# Reading a minibinder's interface with a DUF4279 protein

The surface covered by this minibinder was a spread of strands and their adjoining loops, set with aromatic, polar and charged side chains. It belonged to a DUF4279 domain-containing protein from Pseudomonadota. Every structure and outcome described here came from a model's prediction, and none was measured in an experiment.

The target sequence: MNTVNSRITPPNPNYETCLECRAKLLIYPGEMHPDEVSAILNIEPTQKNIIGDRKTNSLGRTREVKISGWFLSSEDFISSKDLRDHIDWIIAKLDPCQEGLKKLQNIPGVKMTLSCVWWSAVGHCGPVLWPEQMKALADLDLECAFDIYFFPEE

The starting binder, 66 residues long: GRAKFRLSDNVVVIAYEADGRVILEPRYVDGSYAKTKEERQLARDFVNEVESNGLLLDVSYDEVPD

The binder laid a helix across this surface, with loops and a strand making contacts alongside. Each mutant was compared with the baseline, meaning the best design up to that point.

## The helix and the loops around it

The first mutant, A34V/S52E, was predicted to bind far better. In the loop before the helix, alanine had only grazed target F151, whereas valine rested against the ring. On the helix, serine had hydrogen-bonded to target Q47 and N49. Glutamate kept the first bond, lay against N49 and reached target R63 to form a salt bridge. Binder R21 also paired with target D147. Fuller packing and longer reach could both have helped, and the two changes entered the baseline together.

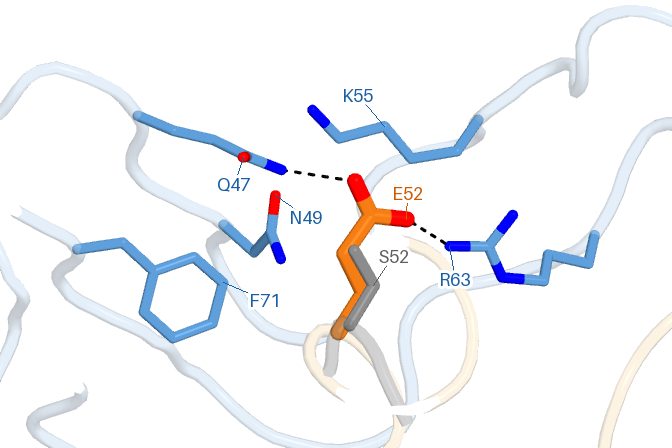
S52E is shown near target Q47, N49 and R63, with the old side chain gray, the new one orange and target residues blue. Here and below, any dashes link polar atoms that lie close in one sampled model; the text follows the consensus of the predictions, so the two can differ.

E52Q was predicted to be harmless, ranking about level with the baseline. Glutamine still lay against target Q47 and N49, and a hydrogen bond to R63 replaced the salt bridge. This suggested that a long polar side chain could serve here without a charge. The baseline kept glutamate.

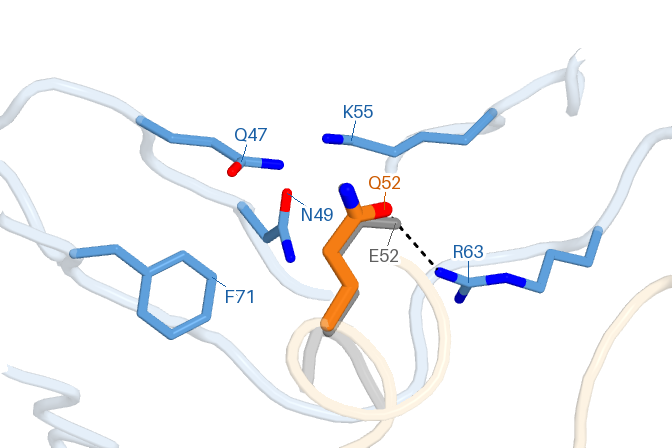
E52Q is shown beside target Q47, N49 and R63.

With L7Y/A43N, the design was predicted to bind worse. Tyrosine, on the first strand, made fuller contact with target L59, while helix position 43 moved from target W119 to Y149. The whole binder shifted, and its P26, Y33 and V34 lost contacts with target F151 and P152. A polar amide may have suited this aromatic patch poorly, though either change could have caused the shift.

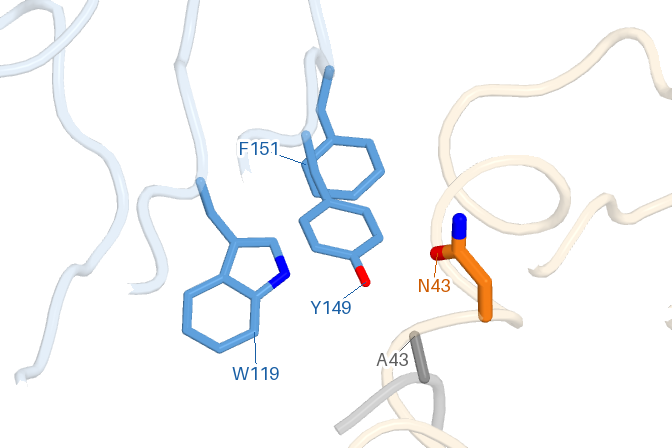
A43N appears with target W119, Y149 and F151.

E49L/Y61V was predicted to be harmful. The helix glutamate had hydrogen-bonded to target N57 and formed a salt bridge with R63; leucine could do neither and merely leaned on N57. In the loop after the helix, tyrosine had covered target L59, but the shorter valine found no lasting partner. Both losses plausibly counted.

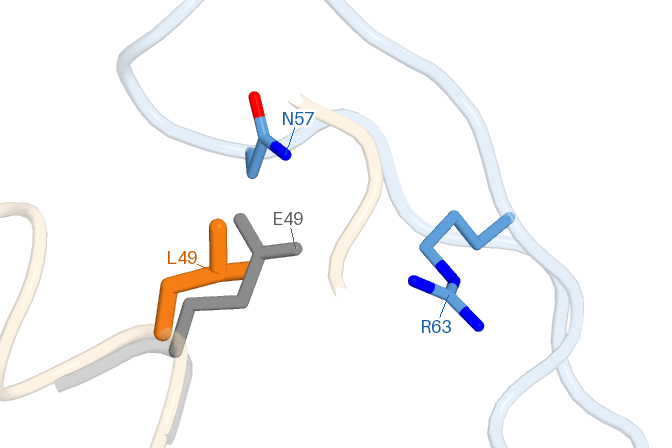
E49L is drawn with target N57 and R63.

Y33K/D45N was predicted to bind worse. The binder's loop tyrosine had lain across target F150, F151 and P152, a nonpolar stretch that lysine did not engage. On the helix, asparagine lost the hydrogen bond that aspartate had made to target S58, perhaps because a neutral amide is a weaker acceptor. Binder R21 also parted from target D147.

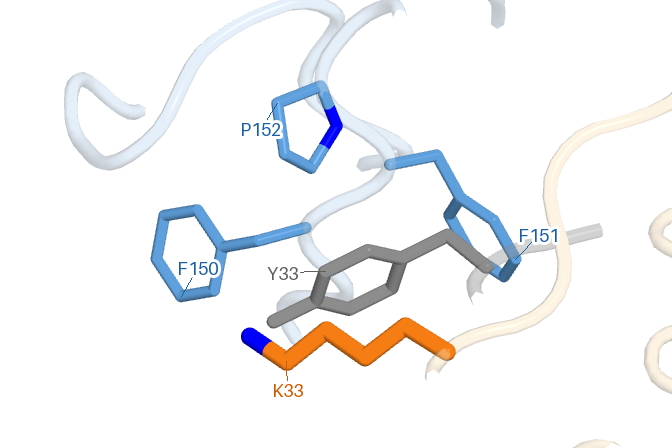
Y33K is shown alongside target F150, F151 and P152.

Two helix changes, A43W/E49V, were together predicted to be harmful. Tryptophan touched target Y149 as well as W119, while valine stayed against target R63 but gave up the salt bridge and the hydrogen bond to N57. Binder Y33, R40 and L55 each lost some packing. The bulky ring may have disturbed the fit, or the missing glutamate may have been enough.

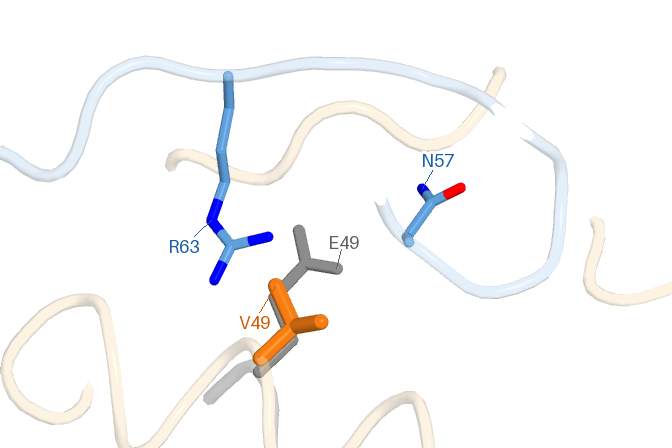
E49V appears beside target N57 and R63.

L55E, just past the helix, was predicted to bind worse. Leucine had nestled against target L26 and Y28, and glutamate held on to neither. Contacts elsewhere came and went, but the simplest reading was that this hydrophobic spot poorly accommodated a carboxylate, which is costly to take out of water.

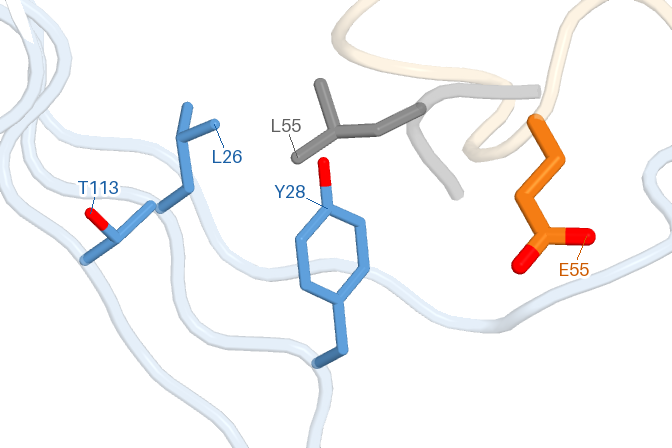
L55E is drawn near target L26 and Y28.

## Around the aromatic patch and its acidic neighbors

R44K was predicted to be helpful and joined the baseline. From the helix, arginine had rested on target W119 and formed a salt bridge with E20. Lysine kept both interactions, packed against E20 and added a bridge to target E75. Its compact charged tip may have fitted better between the two acids, although arginine had reached both in the starting design.

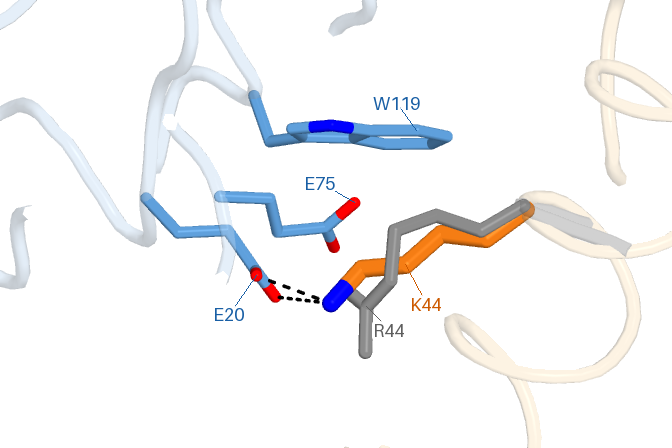
R44K is shown among target E20, E75 and W119.

R21Y/D62A was predicted to bind far worse. From the third strand, arginine had paired with target D147 and hydrogen-bonded to the backbone of F146. Near the binder's tail, aspartate had paired with target R61. Neither replacement held a contact, and other polar links faded, including binder D58 with target K66. Losing charge pairs in separate regions probably explained the drop, but their shares could not be separated.

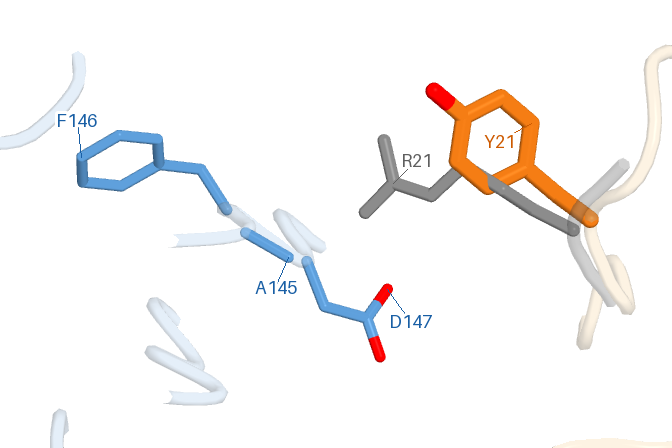
R21Y appears with target A145, F146 and D147.

The loop changes V34L/L56K were predicted to be helpful, and both were carried forward. Leucine sat on target F151 as valine had, and position 56 had no stable partner before or after. Elsewhere, binder E51 gained packing on target F71 and binder E52 a salt bridge to target K55, while binder R40 lost its bridge to target E20. The contacts at the changed positions did not explain the gain; a subtle resettling of the helix was one possibility.

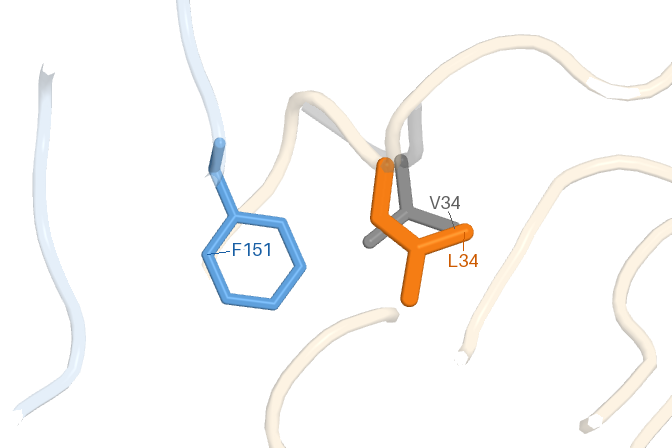
V34L is drawn beside target F151.

For K44L/D62Y, the prediction was far worse binding. Leucine preserved the contact with target W119 but could not pair with E20 or E75. Tyrosine only brushed the target loop where aspartate had bridged to R61. Once again, a large drop accompanied the removal of complementary charges at two sites.

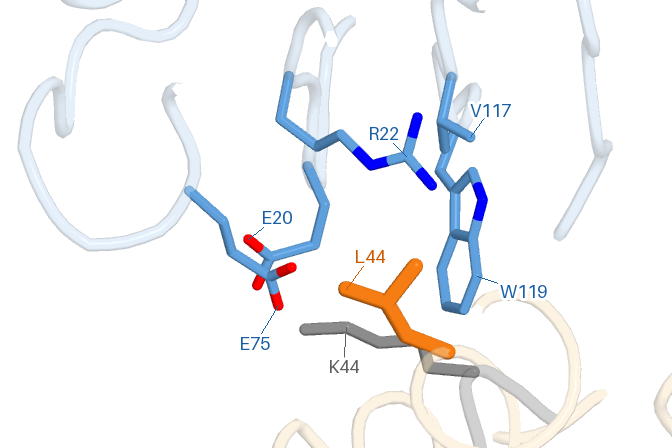
K44L is shown with target E20, E75 and W119.

R40I, early in the helix, was predicted to bind worse. Arginine had stretched between target L19 and F151; isoleucine kept F151 but exchanged L19 for W119. Because this baseline's arginine had no salt bridge, its long reach may have mattered as much as its charge.

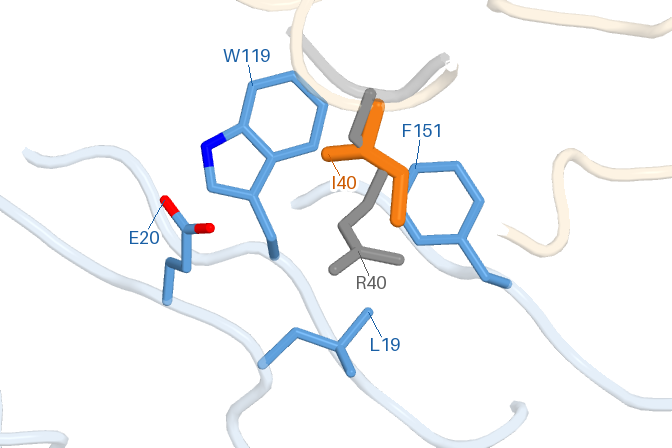
R40I appears among target L19, E20, W119 and F151.

## Along the helix and the binder's periphery

A43P/D45G was predicted to be very harmful. Proline scarcely met target W119, where alanine had fitted closely, and glycine lost the hydrogen bond to target S58. Both residues also tend to destabilize helices: proline lacks a backbone hydrogen-bond donor, and glycine is unusually flexible. The damage may therefore have extended to the helix itself.

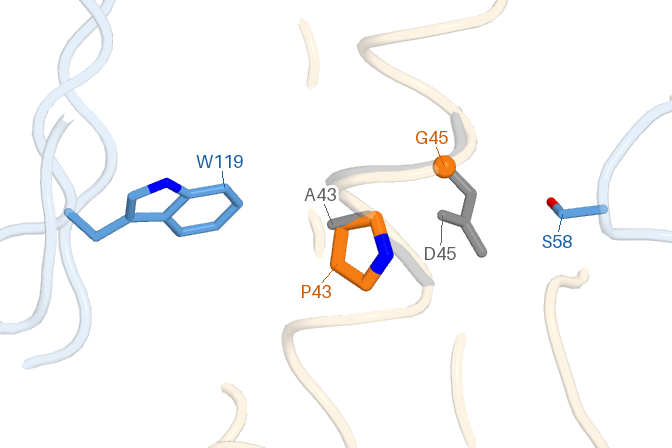
A43P/D45G is shown with target S58 and W119.

E39D was predicted to leave binding about the same. Neither acid at this helix position made a lasting contact with the target, so shortening the side chain presumably cost little. The baseline stayed as it was.

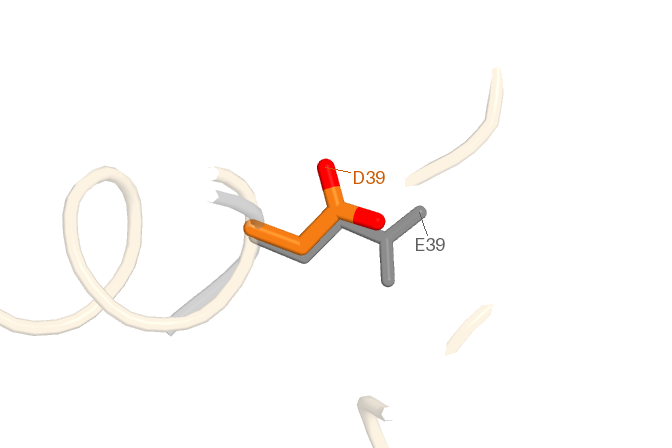
E39D is shown with no target residue near enough to draw.

A3R/L34P was predicted to be harmless, with no clear gain, and was not kept. Position 3, on the first strand, stayed off the target, while proline took over leucine's contact with target F151. Binder R40 also regained its bridge to target E20. The loop apparently accepted nonpolar side chains of quite different shapes.

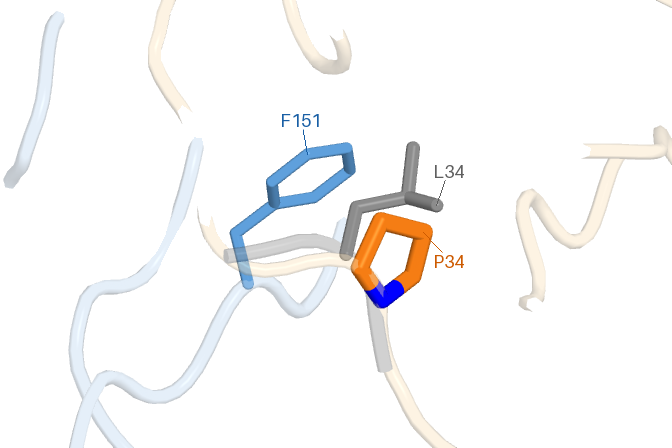
L34P appears next to target F151.

On its own, A3R was predicted to bind about as well as the baseline, which again stood. Neither alanine nor arginine engaged the target, and binder E51 lost its contact with target F71 at no evident cost. This made it unlikely that the previous pair had concealed two large, opposing effects.

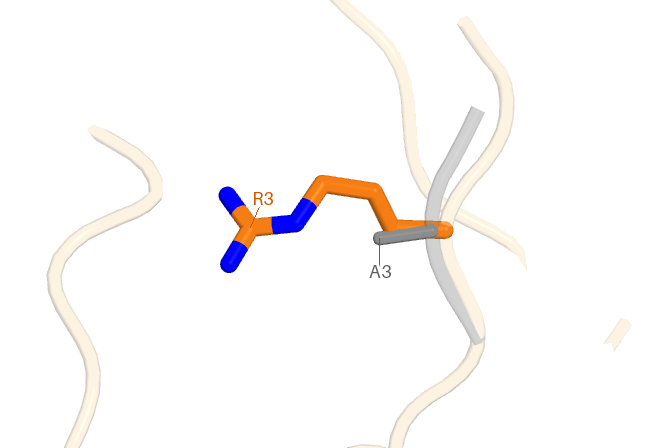
A3R is shown with no target residue within drawing range.

## The helix's charged contacts

D45I/E49R was predicted to bind worse. Isoleucine abandoned the hydrogen bond to target S58. Arginine lost glutamate's bond to target N57 and put a positive charge beside R63, where there had been a salt bridge. Binder N53 lost its hydrogen bond to that same target arginine. Repulsion was a likely contributor, though neither change was tested alone.

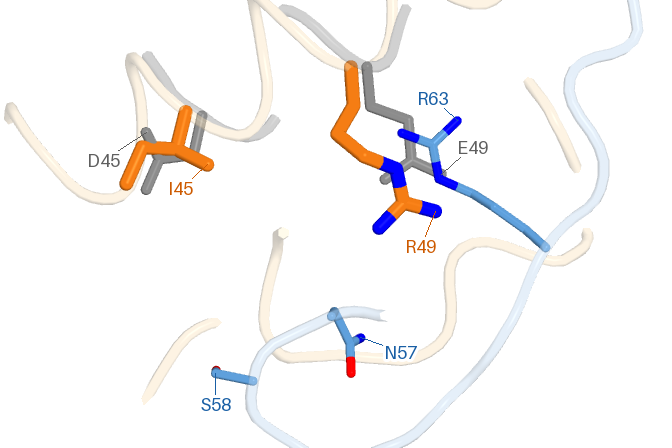
D45I/E49R is drawn with target N57, S58 and R63.

The single change R40T was predicted to be very harmful. Threonine touched target W119 but reached neither L19 nor F151. Isoleucine had at least kept F151 and had suffered less, so the penalty seemed to grow as the side chain lost length and nonpolar surface.

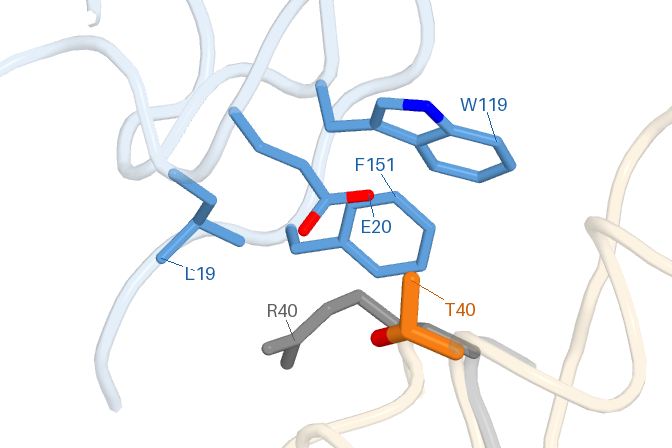
R40T appears with target L19, E20, W119 and F151.

With E51Y, predicted binding was worse. Tyrosine preserved the packing on target K24, L26 and F71 and the backbone hydrogen bond to Y28, and it added a bond to S115. However, the salt bridges to target R22 and K24 disappeared, and binder L55 slipped off target L26. The new bond apparently could not replace a negative charge beside two basic residues.

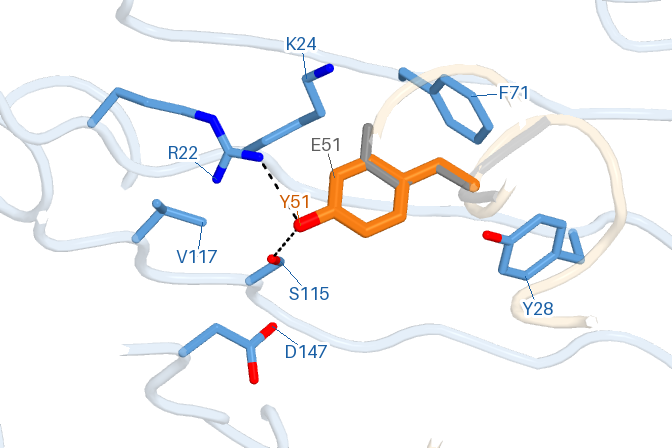
E51Y is shown among target R22, K24, Y28, F71 and S115.

## The interface as a whole

The best design carried A34L/R44K/S52E/L56K relative to the start and was predicted to bind far better, with a confidently modelled interface.

Its sequence: GRAKFRLSDNVVVIAYEADGRVILEPRYVDGSYLKTKEERQLAKDFVNEVEENGLKLDVSYDEVPD

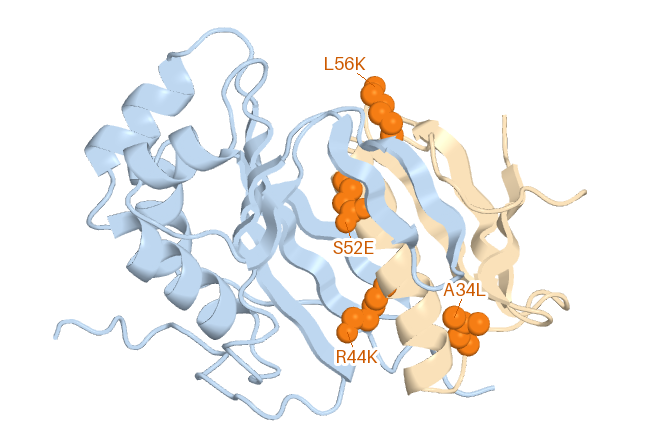
The whole final complex is shown with the target pale blue, the binder pale orange and the side chains that differ from the start as orange spheres.

So what did this target want? At its aromatic patch, the predictions favored a long arginine at binder position 40, against target L19 and F151, and lysine at 44, lying on W119 and pairing with E20 and E75. Paired changes also pointed toward tyrosine at 33, a nonpolar residue larger than alanine at 34, and a small alanine at 43.

Along the target's basic stretch, the predictions favored glutamate at binder position 51, facing R22 and K24, and glutamate or glutamine at 52, reaching R63. Nearby, binder L55 covered target L26 and Y28. Binder R21, D45, E49 and D62 also appeared worth keeping for their respective target partners D147, S58, R63 and R61, though that evidence came only from double mutants.

The predictions argued against removing or reversing those matched charges, shortening position 40, placing an acid on the hydrophobic spot at 55, and putting proline and glycine into the helix.